# A minibinder against a putative pre-16S rRNA nuclease

The surface covered by this binder ran from a pair of strands and the loop between them to a neighbouring group of helices, offering both hydrophobic side chains and exposed backbone. It belonged to a putative pre-16S rRNA nuclease from Erysipelotrichaceae, possibly a single domain of that protein. All structures and binding effects here came from computational models and are not experimental findings.

Target sequence: MKKYLGLDLGSVTCGVSWSDTGFIAGTVKTIRFQPDDYDSALDQILMLCREMNPDQIVLGLPLLENGDAAERAQICMEFGKQLEQEAGIPVFLQDERNTTQESEAIMLDLDISRKHRKKKIDQLAAVAILQRYLDTQVK

Starting binder, 90 residues: DELVRAVAEEMKKYVKKELEEMKKEKDNTREEYIADYKFMVWHFDEQEKHFMKIIKDNPELRKEFKKDMKKLRKEMEEEFLKFLEEAENQ

The predicted pose of the binder on its target:
């Protein structure tokens, strides 16, 4: 079965998700780096790739609501290209519109304590990105 | 059978990982451990629902998977309760 690494790249963190089967996605960790230090983010992700050996990488693509690519999406596209070149693993871009909003709504419904809410939101967003991609692959 | 087994083993790995990470968190109150566990159960339930939709047209796979999930949920709860009792005693 193919193995998948999911990525939710932000300006100071990158959420990481995983799938062994291509059917369900789960959490791995959140990578932290200095604001906009994508070289550090890339180095840490490359280390994860060596440890976990994914067959595919799925990177969230933060399009605007109307589907246009803006600055954040262009940063993610460039990062994905560099990651693919250096890891030697195919990188696929996944439309992530509304995944953070969906995660926030879930946390409010679950009445999770404030201490744990932000961490869980970040974890869910990375999982949602990968799960959306996986759902397009199942027939 | 191979498909259901593979997904069940993957879910077991996530549960085991999350429980071990919870046990490593020091200075958590009882309420904080319970909150972490509730989120873990919610996430487990969402993964189960998701795969049940994927196998919606196969009654035998659905039956087999539900049986595996019931067993895994019981094991998860037993391990958490044992940990919570141990944390309260020391």
């Amino acid at each position: 079965m193919k193995k998948y690494l999911g990525l939710d790249l932000g300006s100071v963190t990158c959420g990481v998700s995983w799938s062994d089967t291509g059917f369900i996605a789960g959490t791995v960790k959140t990578i932290r780096f200095q604001p906009d230090d994508y070289d550090s983010a890339l180095d840490q992700i490359l280390m994860l790739c060596r440890e976990m050996n994914p067959d595919q990488i799925v990177l969230g693509l933060p399009l605007l609501e109307n589907g246009d690519a803006a600055e954040r999406a262009q940063i993610c596209m460039e990062f994905g290209k560099q990651l693919e070149q250096e890891a030697g693993i195919p990188v696929f871009l996944q439309d992530e519109r509304n995944t953070t909003q969906e995660s926030e709504a879930i946390m409010l419904d679950l009445d999770i304590s404030r201490k744990h809410r932000k961490k869980k939101i970040d974890q869910l967003a990375a999982v949602a990105i990968l799960q959306r991609y996986l759902d397009t692959q199942v027939k | 059978d191979e498909l259901v087994r593979a997904v069940a083993e993957e879910m077991k790995k996530y549960v085991k990982k999350e429980l071990e990470e919870m046990k490593k968190e020091k200075d958590n109150t009882r309420e904080e451990y319970i909150a972490d566990y509730k989120f873990m159960v919610w996430h487990f339930d969402e993964q189960e629902k998701h795969f049940m939709k994927i196998i919606k047209d196969n009654p035998e796979l659905r039956k087999e998977f539900k049986k595996d999930m019931k067993k895994l949920r019981k094991e998860m709860e037993e391990e958490f309760l044992k940990f919570l009792e141990e944390a309260e005693n020391q």

Substitutions were always in the binder, and each design was built on and compared with the incumbent, the best design up to that point.

## Along the second helix

The first design carried K53R/D57N, at positions where neither Lys53 nor Asp57 made lasting contact with the target. Predicted binding was essentially unchanged. The new side chains made no lasting contact either, and the starting binder remained the incumbent.

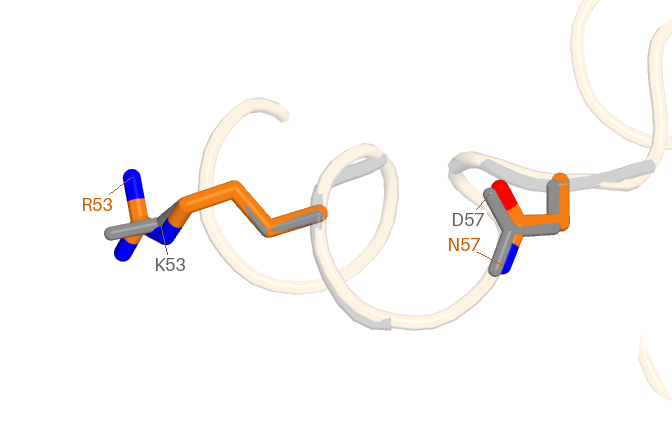
K53R/D57N with no target residue near enough to draw; in all close-ups, old side chains are gray, new ones orange and target residues blue. Each close-up shows one of several predicted models, with close polar atoms joined by dashes; the text counts only contacts that most of the models share.

Next came W42Y/H50A. Trp42 had rested against the target's Ile106, Leu110 and Leu124, while His50 hydrogen-bonded to its Gln131 and Asp135. The pair was expected to enhance affinity and became the incumbent. Tyr42 kept the same hydrophobic partners, Ala50 only grazed the target, and the binder's His43 now reached target Leu124. Smaller side chains may have let the helix settle better, though neither substitution was tested alone.

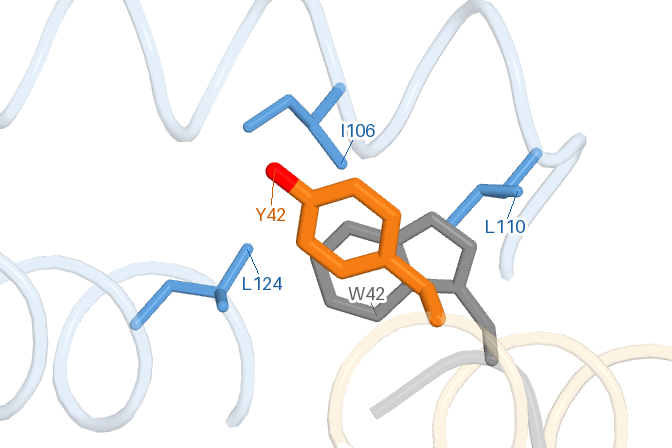
W42Y beside target Ile106, Leu110 and Leu124.

## The strands and their connecting loop

In Y14L/I54M, the first helix's Tyr14 had hydrogen-bonded to the backbone of target Trp18 and lain over Gly26; Ile54 had touched target Phe23 and Val138. The modelled interface deteriorated sharply. Both replacements retained those packing partners, but leucine cannot hydrogen-bond through its side chain, a plausible cause of the loss.

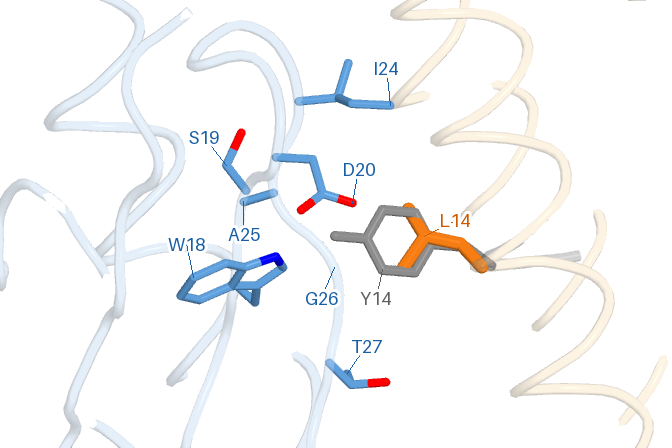
Y14L near target Trp18, Gly26 and Thr27.

V7G/Q47M altered both sides of the binder's contact with the loop. Val7 had nestled against target Thr21, Phe23 and Ile24, and Gln47 had touched Ile24 and bonded to the Ala25 backbone. This design was predicted to diminish binding greatly, and the model could no longer place the binder with confidence. Glycine removes packing and destabilizes helices, while methionine lacks glutamine's amide; either could have been responsible.

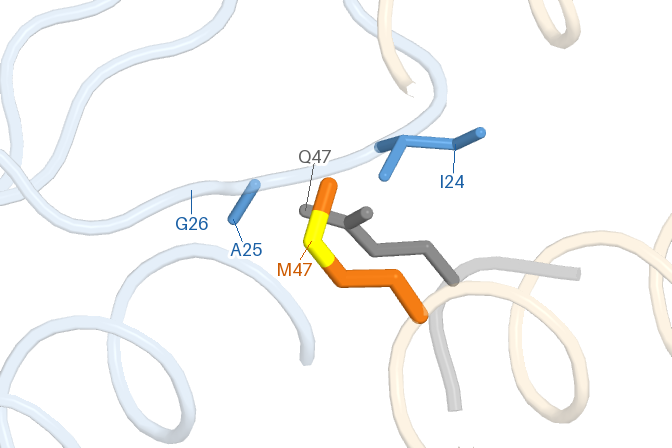
Q47M beside target Ile24, Ala25 and Gly26.

## The two ends of the second helix

A35D/I54V replaced Ala35, which sat against target Ile112, and Ile54, still on target Phe23 and Val138. The modelled interface improved, and both substitutions were carried forward. Asp35 added hydrogen bonds to the side chain and backbone of target Ser113, and the binder's Lys38 gained one to the target's Leu110 backbone. Since Val54 kept its predecessor's partners, these polar contacts were the likelier, though unproven, explanation.

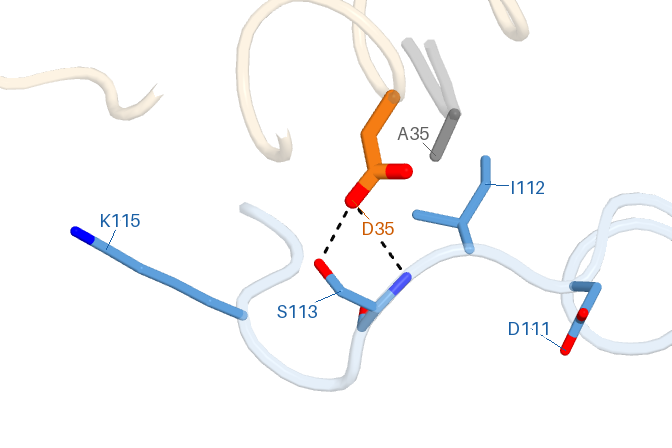
A35D near target Asp111, Ile112, Ser113 and Lys115.

## Backbone partners and the loop around Lys115

Y14F/Q47P changed the residues bonded to the target backbone at Trp18 and Ala25, respectively. A large reduction in affinity was expected. Phe14 and Pro47 both leaned on target Ile24, and neither bond survived. The missing hydroxyl and amide probably mattered, as might a proline within a helix.

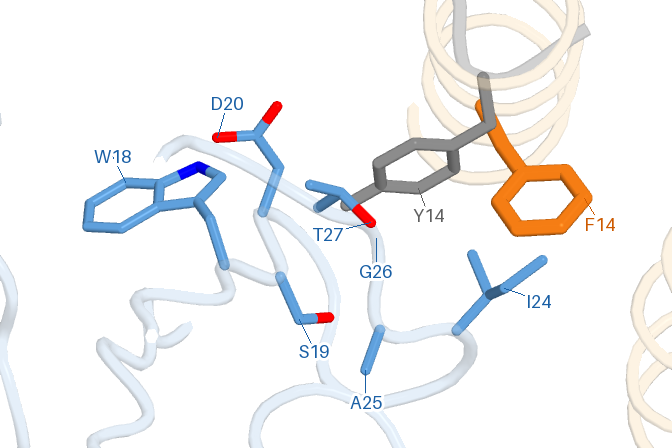
Y14F among target Trp18, Ile24, Ala25 and Gly26.

Y14W/E32N again replaced the tyrosine bonded to target Trp18, along with Glu32, which formed a salt bridge with target Lys115. The modelled interface held roughly level, so the incumbent stayed. Trp14 covered target Gly26 and hydrogen-bonded to Thr27, while Asn32 rested on target His116. An aromatic ring with a suitably placed donor could apparently stand in for tyrosine.

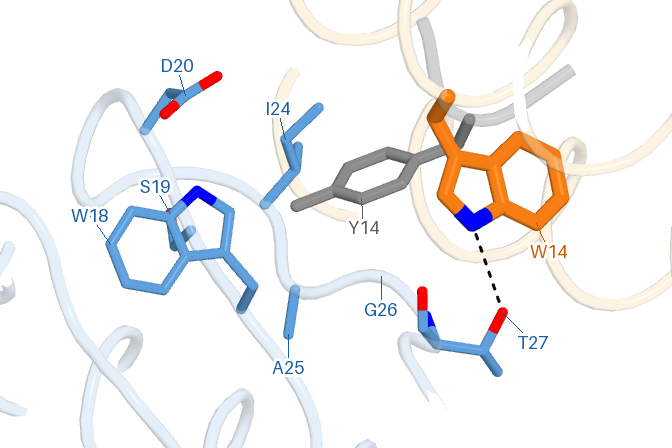
Y14W near target Trp18, Gly26 and Thr27.

In N28V/E32G, Asn28 had no lasting partner and Glu32 was paired with target Lys115. Little change in affinity was expected, and neither substitution was kept. Val28 brushed target Arg117, and the Gly32 backbone hydrogen-bonded to it, perhaps offsetting a salt bridge that again seemed dispensable.

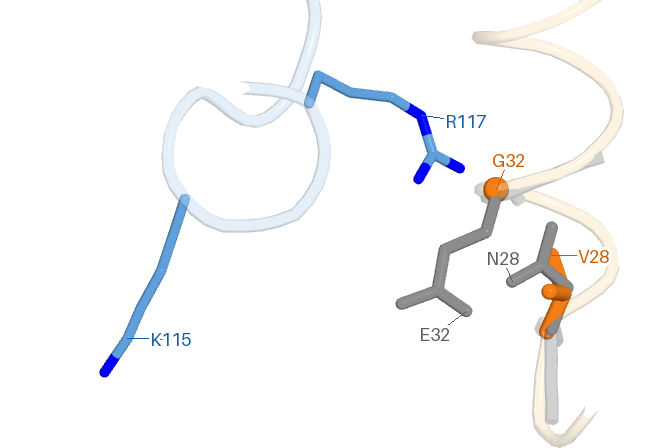
N28V/E32G with target Lys115 and Arg117.

## The target's helical face

E21D/F39K shortened Glu21, which only skimmed target Val28, and replaced Phe39, which lay against target Met107, Ile112 and Lys120. Predicted binding fell steeply, and no reliable bound arrangement emerged. The likelier culprit was Lys39, which would bring a positive charge into a largely hydrophobic patch bordered by another lysine.

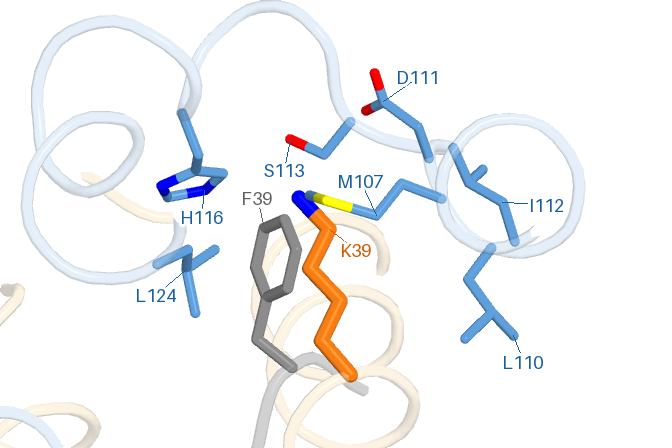
F39K among target Met107, Leu110, Ile112 and Leu124.

E32D/K53R combined Glu32, the partner of target Lys115, with Lys53, which had none. This pair was predicted to boost binding and took over as incumbent. Asp32 preserved the salt bridge, and Arg53 formed another with target Asp135. Arg53 had made no such contact in the first design, so its reach may have depended on other changes, such as removing the binder's His50 from Asp135. The credit could not be divided between the two substitutions.

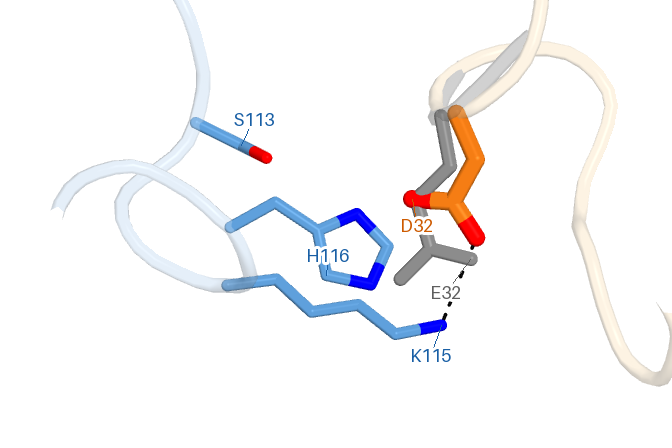
E32D near target Ser113, Lys115 and His116.

## The first helix against the strands

E10F/E31Q involved one heavily engaged residue and one peripheral one. Glu10 had hydrogen-bonded to the target backbone at Asp20 and Thr21 and to the Thr21 side chain; Glu31 merely grazed target Ser113. The modelled interface deteriorated badly. Phe10 packed broadly, but the glutamate's bonds vanished, as did the one from the binder's Tyr14 to target Trp18, and Gln31 found no partner. Added packing apparently could not replace that polar network.

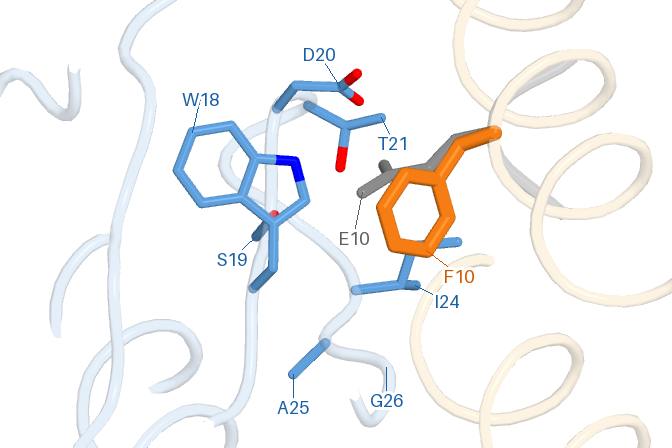
E10F against the target segment from Trp18 to Gly26.

Y14H/E31H put histidines in place of the tyrosine bonded to target Trp18 and the glutamate near target Ser113. The design was expected to reduce affinity severely. His14 touched target Gly26 without hydrogen-bonding, His31 made no lasting contact, and the binder's Glu18 lost its bond to target Thr27. Histidine was perhaps too short to reach the partners available to tyrosine or tryptophan, although a cost at position 31 could not be excluded.

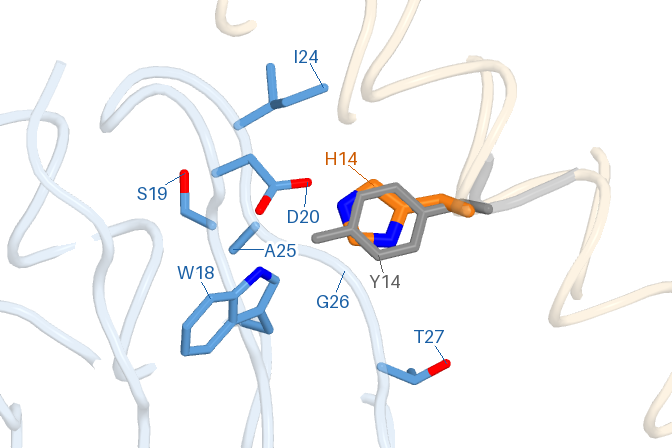
Y14H near target Trp18, Gly26 and Thr27.

E21K/E88D reversed the charge of Glu21, at the fringe of target Val28, and shortened Glu88, which had no target partner. Predicted binding hardly moved, and the incumbent stood. Lys21 was as marginal as before and Asp88 remained unengaged, supporting the idea that position 39 explained the E21D/F39K result.

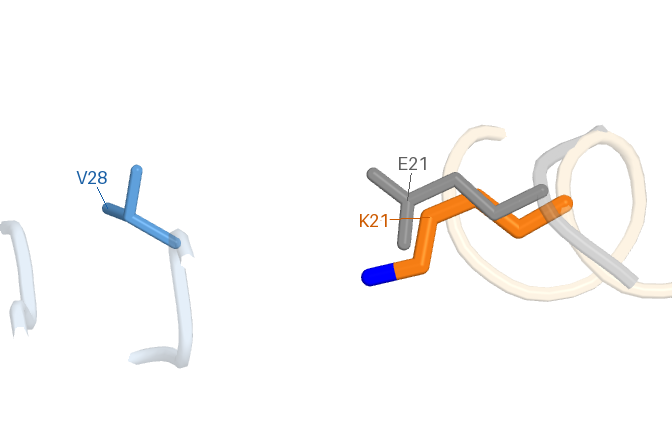
E21K beside target Val28.

## The loop around Ser113

D35E/K38M targeted Asp35, bonded to target Ser113, and Lys38, bonded to the target backbone at Leu110 and Asp111. It was predicted to diminish binding. Glu35 reached the target's Ser113 and His116 but lost the Ser113 backbone bond, while Met38 made no lasting contact. Losing backbone bonds on either side could have accounted for the decline.

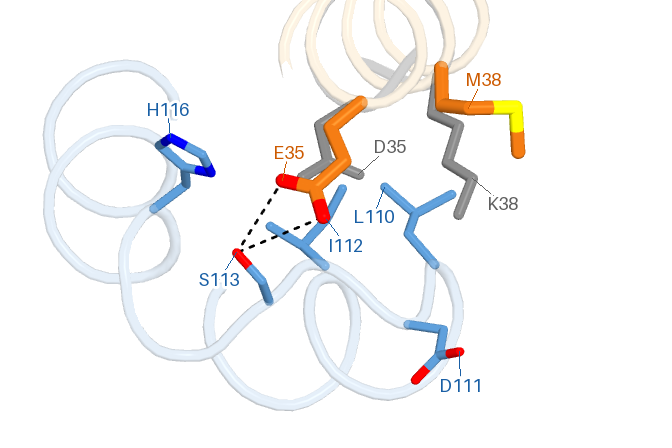
D35E/K38M along target Leu110 to Ser113, with His116 nearby.

## The outer helices

K23R/F83I changed the binder's Lys23 and Phe83, neither in sustained contact with the target. Expected affinity was about the same, probably because the replacements also stayed out of the interface. They were not retained.

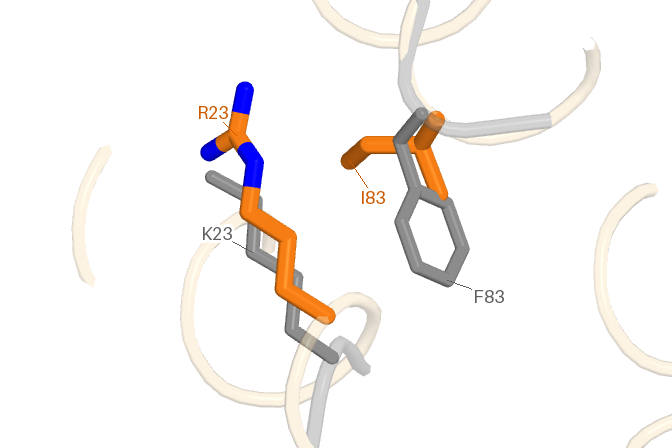
K23R/F83I, with no target residue near enough to draw.

L3M/A87H replaced Leu3, which touched target Phe23, and Ala87, which had no partner. The modelled interface was no better or worse to speak of, leaving the incumbent in place. Met3 supplied a similar hydrophobic contact, and His87 supplied none.

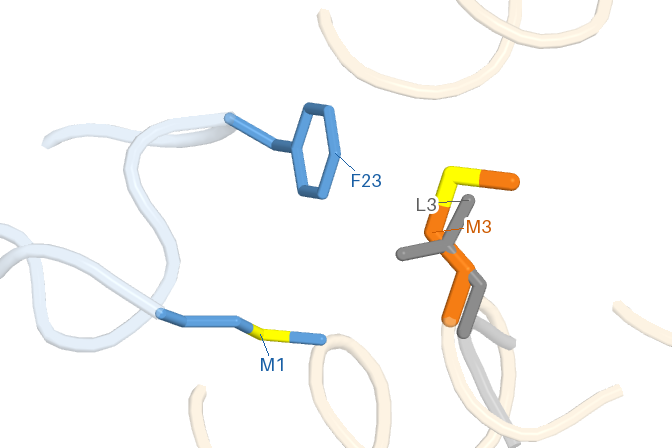
L3M with target Met1 and Phe23.

## What this surface favored

The best design overall carried E32D/A35D/W42Y/H50A/K53R/I54V. Its interface was confidently modelled, and it was predicted to bind far better than the starting binder.

Final sequence: DELVRAVAEEMKKYVKKELEEMKKEKDNTREDYIDDYKFMVYHFDEQEKAFMRVIKDNPELRKEFKKDMKKLRKEMEEEFLKFLEEAENQ

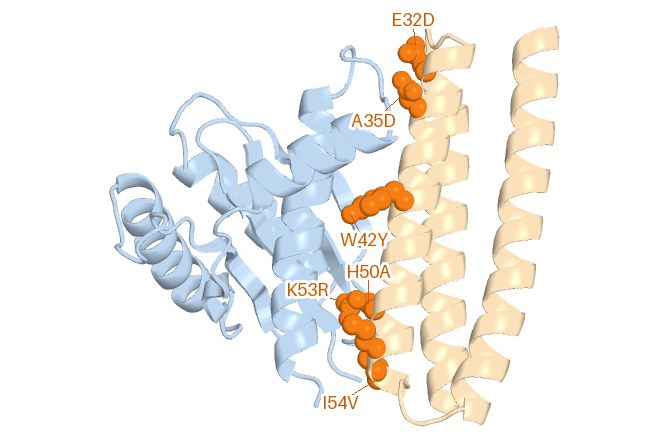
The final complex, with the target pale blue, the binder pale orange and side chains that differ from the start as orange spheres.

Most substitutions came in pairs whose effects could not be separated, so the positional lessons were inferences. The predictions favored hydrophobic binder residues at 3, 7, 11, 51 and 54 around the target's Phe23 and Ile24, and aromatic rings at 39 and 42 on the helical patch around target Leu124.

They also favored side chains that satisfied exposed target backbone: the binder's Glu10 at Asp20 and Thr21, Tyr14 at Trp18, Lys38 at Leu110 and Asp111, and Asp35 at Ser113. Tryptophan was tolerated at 14, and the binder's Gln47 bonded to target Ala25, although one design lost that bond at little predicted cost. At the edges, the best design paired its Asp32 with target Lys115 and its Arg53 with target Asp135, leaving a small residue at 50.

The predictions argued against glycine at 7, phenylalanine at 10, lysine at 39, methionine or proline at 47, and any residue at 14 that left no hydrogen bond to the strands. Substitutions away from the interface offered little predicted benefit.